# Side-chain swaps in a minibinder against anaphase-promoting complex subunit 10

The target was metazoan anaphase-promoting complex subunit 10.

Target sequence: MMEEKAREKGLLEVGGNCVWSISTCKPGYGVANLRDRSIETYWQSDGPQPHYINMEFLHNTSLESICIYTDYSQDESYTPSNIVIKVGNHFHDLTTVTSLELEEPMGWVTIKLKDSKDRPVKGFVYQVSILANHLNGRDTHIRQIKVYETKTPASDDSITGSQSMFTDRLTPFYTLRQ

Starting binder sequence: RRRRRRRFLNELEDYLRRRLRHLPDPRLSLHFYDDDDGDDDDDYFEFEINGVPYYPTYRLARRILRAQ

This is the structural model for those sequences.
Amino acid sequence: MMEEKAREKGLLEVGGNCVWSISTCKPGYGVANLRDRSIETYWQSDGPQPHYINMEFLHNTSLESICIYTDYSQDESYTPSNIVIKVGNHFHDLTTVTSLELEEPMGWVTIKLKDSKDRPVKGFVYQVSILANHLNGRDTHIRQIKVYETKTPASDDSITGSQSMFTDRLTPFYTLRQ
Amino acid sequence: RRRRRRRFLNELEDYLRRRLRHLPDPRLSLHFYDDDDGDDDDDYFEFEINGVPYYPTYRLARRILRAQ
């Protein structure tokens, strides 16, 4: 299993160190279902594409991988097909670091994060953007998400503390209901 | 305990209202799902800012408050 491999390598799962938010969800099918350690529950979006899962970290954080659990055999048209991962320091400066297409996935999908020069990425904000589903489905299911920090030396921390993680969360990008 | 958690949530609400005071008419609500034995600091809770929900763990929210 992908999660077992990450533990065997000694990587830390750090999803508890970020504040989560999502674009949309059906009531009862939200972030708790992404993080409840169950592959029987799922987040279900309830709106137009693209769909977003956002992670805002307290510290500048380097993720080695983002792992999502999908199951095409159960979710069919709710199964993601095209995913973009973005990283930045604020929601307004997100840039794409990884783009992938899933082919009928069943189980854990590990998305490794490296910049265009194969170097570790760092940022305060990570976004999983789901652009499309299999079978032209509109709404998506993801059953779990785990995020693993790189094994980096602690000396590479450059936090600018006065503009903490809540300042940019009030931008129109995530508060379209103004 | 429940009293300790309520005091923490009040402190978090006060902090968030201070951070939002520069915005016109900010709307803030905090949602707590139950009073059961789900007292694990690694449990998630929800707060909303202008209708947008955010989900930290209790542990993370305490770290945010202490950093102030």

All structures and binding effects were predicted by evaluating computer-modelled interfaces, and none was measured.

## L23A, I49V and L60V

For the binder mutant L23A/I49V/L60V, predicted binding was weakened relative to the starting template. In helix 2, L60 had rested on target N17, C18 and V19, while I49 in strand 2 grazed target L170 and loop residue L23 made no lasting contact. All three swaps shortened nonpolar side chains, possibly loosening the packing, but the mutant could not be placed reliably on the target.

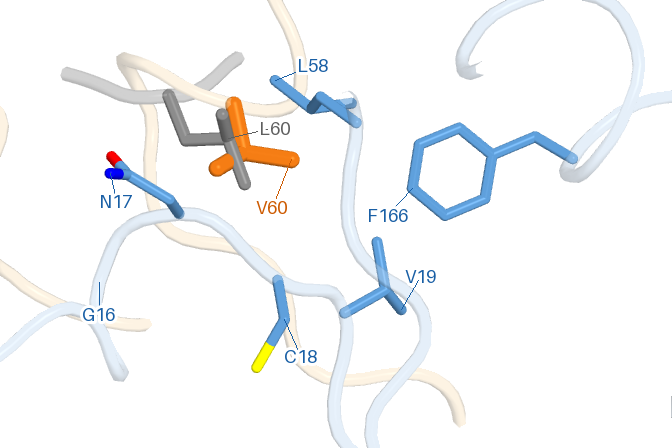
Binder swap L60V near target N17, C18 and V19, with the old side chain gray, the new one orange and target residues blue. Only one of the repeated predictions is pictured each time, with dashes for its possible hydrogen bonds; a bond that most other predictions lack is treated as absent in the text.

## P56V

The P56V variant was predicted to be strongly beneficial and became the template. Both side chains lay against target V19 from binder strand 3, but the pose shifted. Binder P53 gained a backbone hydrogen bond with target I22, binder D42 formed a salt bridge with target R37, and binder Y44 left target G15 and W20 for A32. Proline distorts strands whereas β-branched valine favors them, so the swap probably improved pairing with the target's strand.

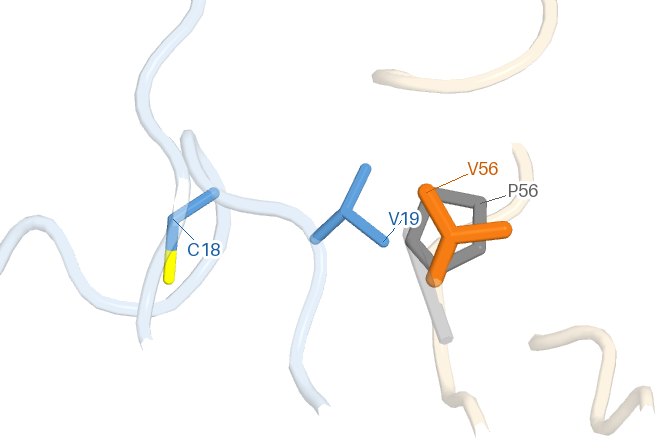
Binder swap P56V beside target C18 and V19.

## Y54F, L60Q and I64F

With Y54F, L60Q and I64F, the modelled binder showed a large regression from the template. Binder Y54 had contacted target S21 and F173, L60 had covered target N17 and C18, and I64 had brushed target V19 and F166. No dependable pose emerged, so the lost hydroxyl, added polarity and extra bulk could not be weighed separately.

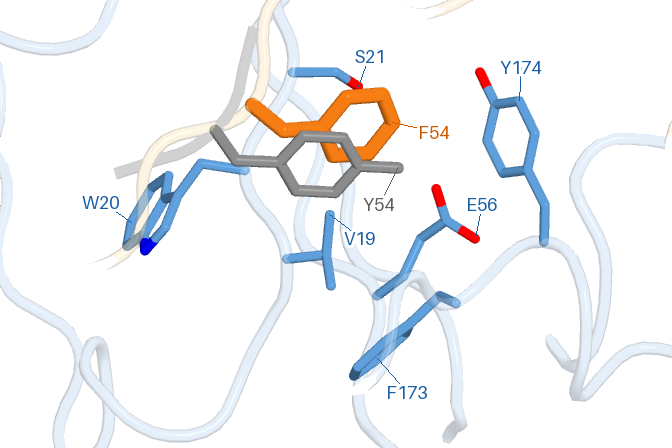
Binder swap Y54F near target S21, F173 and Y174.

## L16M, I49T and Y54W

Introducing L16M, I49T and Y54W was predicted to lower binding sharply. Binder W54 kept target S21 but exchanged F173 for V19 and L170, and T49 lost isoleucine's faint contact with target F173. Position 16, in helix 1, engaged the target with neither side chain. The bulky indole or the polar threonine may have fitted poorly, although neither was tested alone.

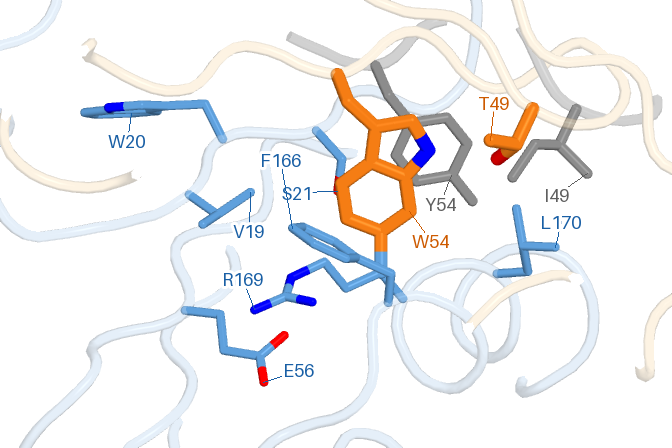
Binder swaps Y54W and I49T near target V19, S21 and L170.

## L16T

For L16T, the predicted binding call was weaker than for the template. Neither residue touched the target consistently, so direct contacts did not explain the loss. The pose shifted, bringing binder I49 against target L176. Threonine is smaller, more polar and less suited to helices than leucine, and may have supported helix 1 less well.

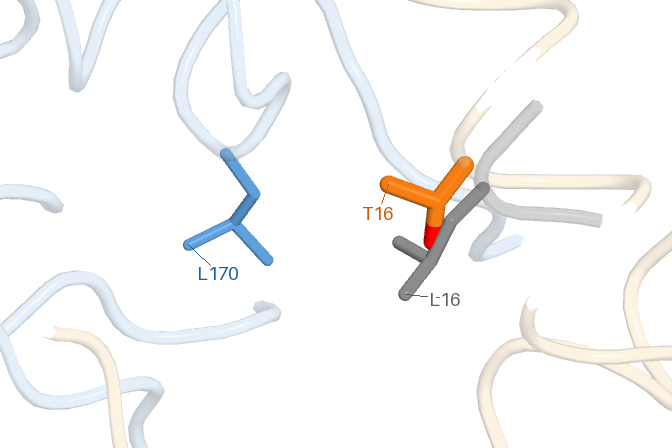
Binder swap L16T near target L170.

## L60S, I64W and A67G

The helix 2 variant L60S/I64W/A67G was judged severely detrimental to predicted binding. In a shifted pose, binder S60 traded leucine's packing against target N17 and C18 for a hydrogen bond to the target G16 backbone. Binder W64 settled against target F166 and L170, while position 67 stayed out of contact. The new interactions may not have offset the lost leucine surface and the helix-weakening tendency of serine and glycine.

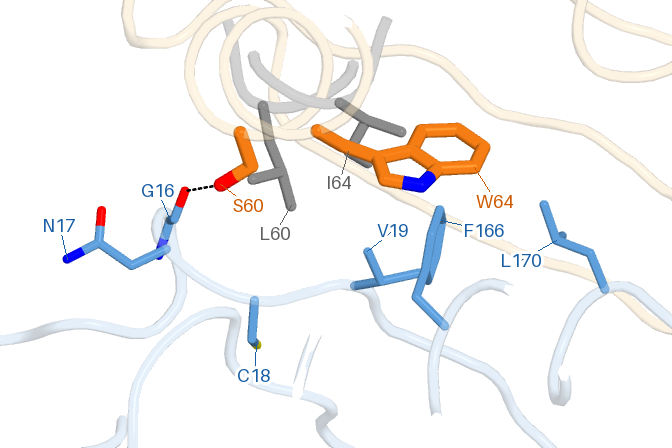
Binder swaps I64W and L60S near target G16, N17, F166 and L170.

## E13K, L20I and Y54H

The E13K/L20I/Y54H mutant was a predicted improvement on the template and replaced it. Binder H54 retained target S21 but moved from F173 to Y174, with which it also formed a hydrogen bond. Binder I49 and V52 gained contact with that same tyrosine, and binder R63 bonded to target N17. Helix 1 positions 13 and 20 remained clear of the target. A compact polar ring plausibly suited this site, but the gain belonged to the three swaps together.

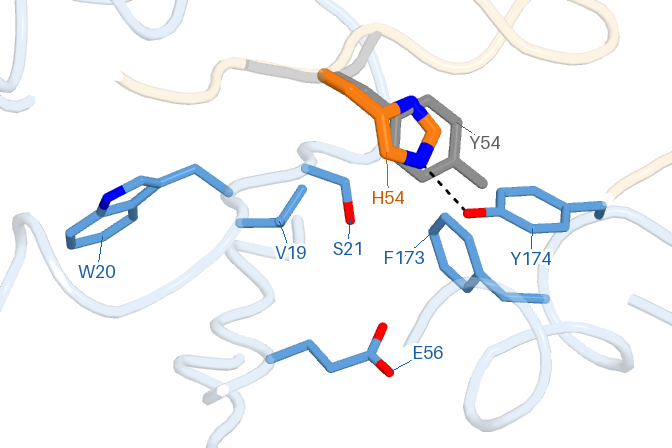
Binder swap Y54H beside target S21, F173 and Y174.

## Y15W, E46D and A67L

Introducing Y15W, E46D and A67L was expected to lower binding. In helix 1, binder W15 lay against target F166, whereas tyrosine had only skimmed M165. Binder L67 exchanged alanine's slight contact with target Q163 for packing against L58, and D46 lost a marginal contact with target A32. Losses elsewhere may have outweighed the added nonpolar surface: binder R19 gave up its salt bridge with target D168, and binder H54 and R63 their hydrogen bonds to target Y174 and N17.

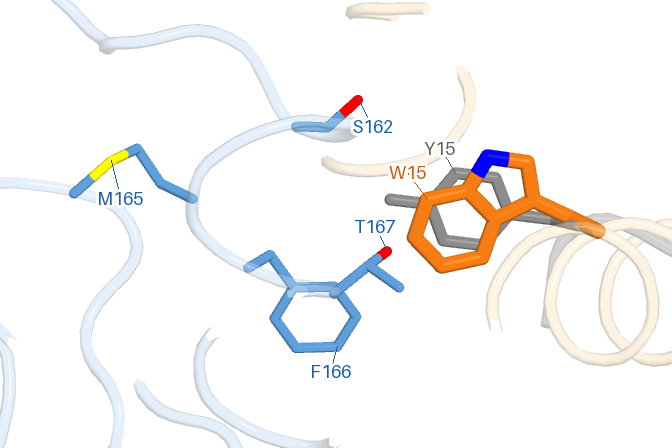
Binder swap Y15W near target M165 and F166.

## R19L, E46Y and V56M

For R19L/E46Y/V56M, predicted binding was greatly weakened relative to the template. In helix 1, binder L19 gave up arginine's contact with target M165 and salt bridge with D168, resting instead on F166, T167 and L170. Binder Y46 made no lasting contact, and M56 still met target V19. However, the interactions with target I22, A32 and R37 that had arrived with P56V disappeared. This was consistent with valine supporting the strand pairing, although the lost charge could also have mattered.

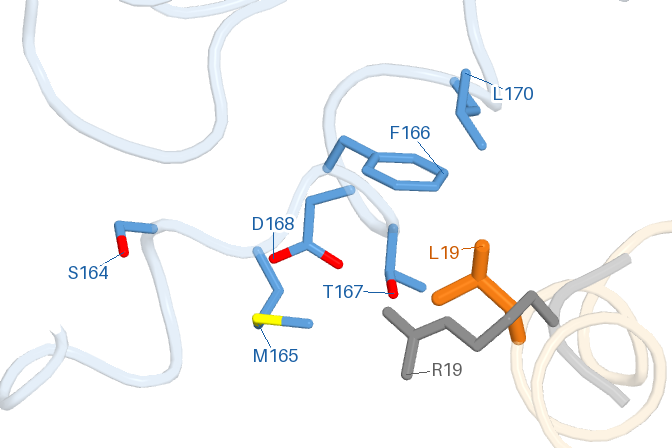
Binder swap R19L near target M165, F166, T167, D168 and L170.

## F47Y

The F47Y variant proved essentially inconsequential for predicted binding, and the template was kept. From binder strand 2, either ring only grazed target V19, and the added hydroxyl found no target partner. The pose shifted and binder V52 lost contact with target F173, at no evident cost.

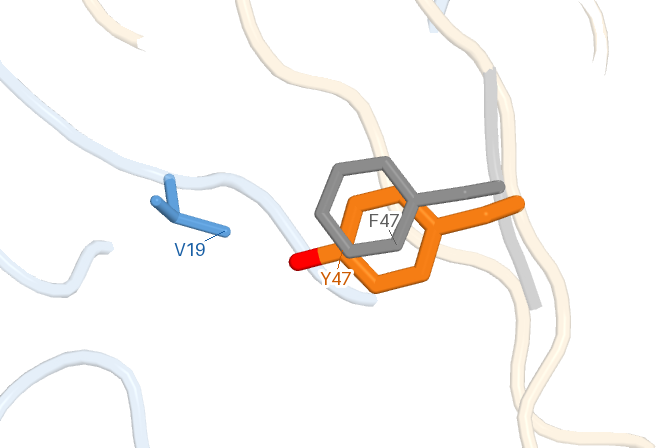
Binder swap F47Y near target V19.

## F8V, D36G and V52I

With F8V, D36G and V52I, the modelled binder improved on the template, and all three swaps were carried forward. In strand 3, binder I52 lay against target F173 and Y174, as valine had. Positions 8, in helix 1, and 36, in a loop, made no persistent target contact before or after. Isoleucine's extra carbon may have filled the aromatic patch better, but the unchanged partners left the cause open.

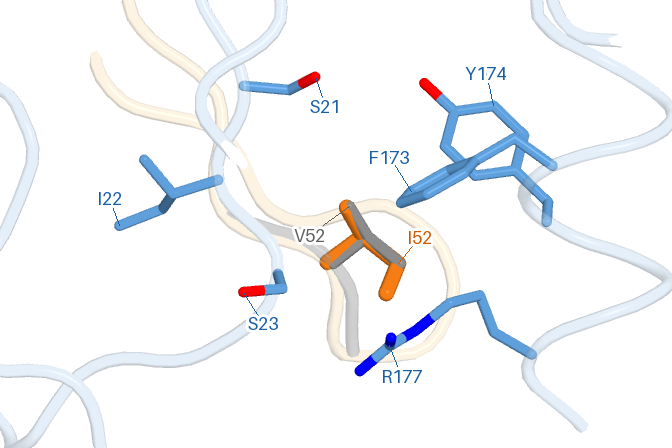
Binder swap V52I beside target F173 and Y174.

## L16E

Introducing L16E was predicted to lower binding to the target. In this template, binder L16 had leaned on target F166, a contact that glutamate did not maintain. Binder I64 gained target L58, but binder F47 lost target V19 and the bond from binder H54 to target Y174 broke. As with L16T, a polar side chain seemed ill suited to a position that probably needed nonpolar packing.

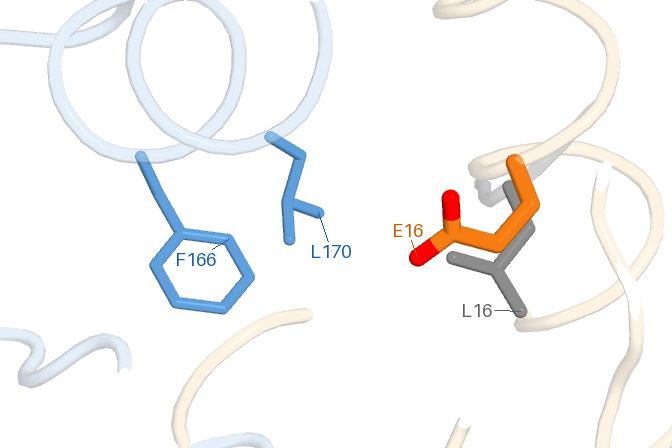
Binder swap L16E near target F166 and L170.

## L23Q, I49F and Y55L

For L23Q/I49F/Y55L, the predicted binding call fell far below the template. Binder L23 and I49 had both contacted target Y174; Q23 disengaged, and F49 merely brushed target L170 and T171. In strand 3, binder L55 kept the backbone hydrogen bond with target W20 and contacts with V31, A32 and R35, but lost tyrosine's packing against W20. New contacts in the shifted pose, including a bond from binder R59 to target N17, apparently failed to compensate.

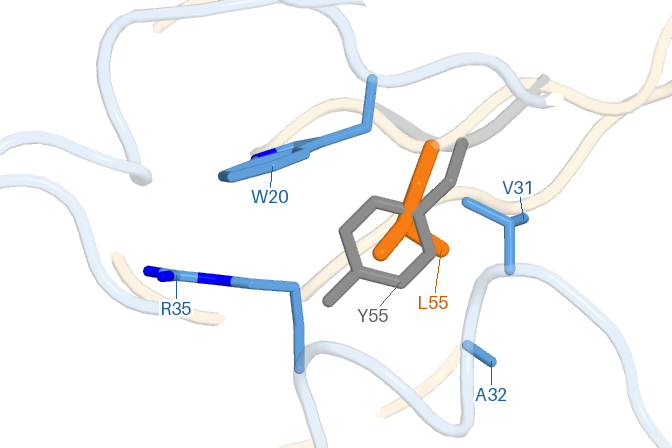
Binder swap Y55L beside target W20, V31, A32 and R35.

## Y15W, I49W and I52Y

The Y15W/I49W/I52Y variant was predicted to be highly detrimental. Binder W49 moved from target Y174 to L170 and T171, and Y52 from target F173 and Y174 to S23 and R177. Binder W15 exchanged a hydrogen bond to target S164 and contact with F166 for packing against T167 and L170. Target Y174 also lost binder L23 and its bond with binder H54, suggesting that the large rings had disrupted the cluster around it.

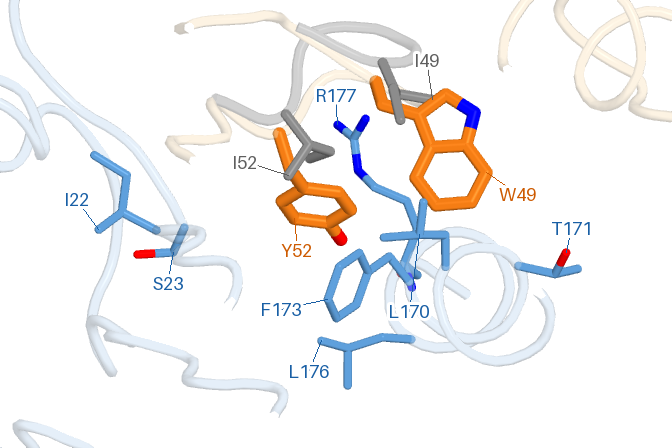
Binder swaps I52Y and I49W near target S23, L170, T171, F173 and R177.

## Y15A

The Y15A mutant showed no appreciable predicted change from the template, which was retained. Alanine gave up the hydrogen bond to target S164 and the contact with F166. Binder L12 and R19 came to rest on that phenylalanine instead, which may explain why the tyrosine was dispensable.

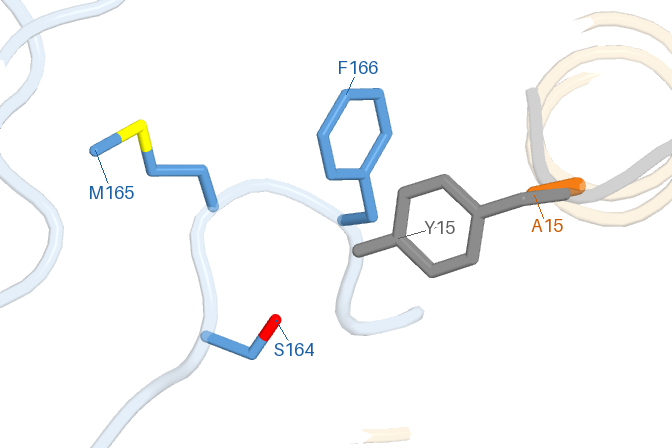
Binder swap Y15A near target S164, M165 and F166.

## L23E, Y55L and I64T

Introducing L23E, Y55L and I64T was expected to lower binding substantially. Binder E23 kept only a glancing contact with target Y174, and T64 left target F166 to graze L58. Binder L55 retained its backbone bond and most partners but lost target R35. The pose shifted, and binder H54 no longer bonded to target Y174. Placing polar groups beside aromatic target residues probably contributed, although no swap was isolated.

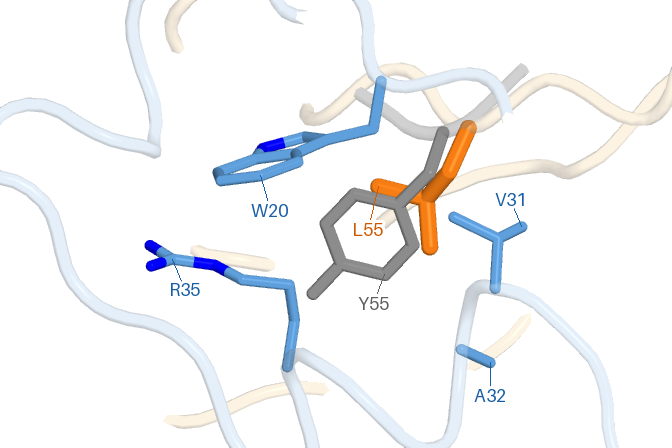
Binder swap Y55L near target W20, V31, A32 and R35.

## Final design

The best design carried F8V, E13K, L20I, D36G, V52I, Y54H and P56V. Its interface was modelled with confidence, and its predicted binding was far better than that of the starting binder.

Final binder sequence: RRRRRRRVLNELKDYLRRRIRHLPDPRLSLHFYDDGDGDDDDDYFEFEINGIPHYVTYRLARRILRAQ

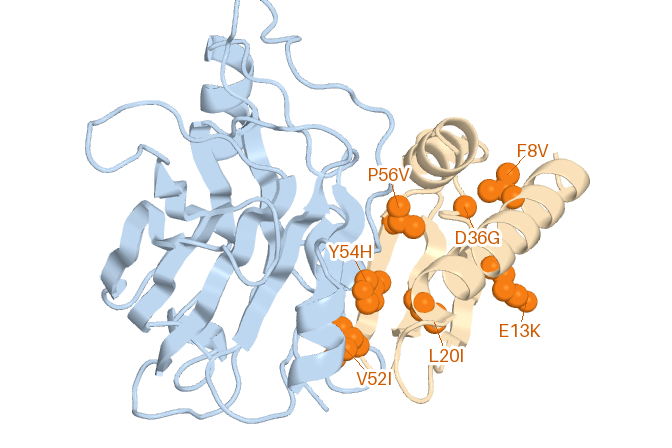
The final complex, with the target pale blue, the binder pale orange and side chains that differ from the start shown as orange spheres.

## What the predictions favored

The predictions favored an interface built on binder strand 3, with backbone bonds from P53 and Y55 to target I22 and W20, and a bond from T57 to the target G16 backbone. Valine at binder position 56, against target V19, gave the only gain traced to a single swap. Tyrosine at binder position 55 spanned target W20, V31, A32 and R35.

Around target F173 and Y174, the preferred designs used medium-sized aliphatic side chains at binder positions 23, 49 and 52, with a hydrogen-bonding histidine at 54. Nonpolar binder L16 and I64 flanked target F166, and binder L60 covered target N17 and C18. Binder R19, R63 and D42 supplied polar links to target T167, N17 and R37, respectively.

Alanine at binder position 15 and tyrosine at 47 were each tolerated. The clearest features to avoid were proline at 56 and polar residues at 16. Large aromatics at 49, 52 or 64, tryptophan at 54, leucine at 55, and polar residues at 23, 60 or 64 also accompanied predicted losses, but only in combination with other swaps, so those warnings were less certain.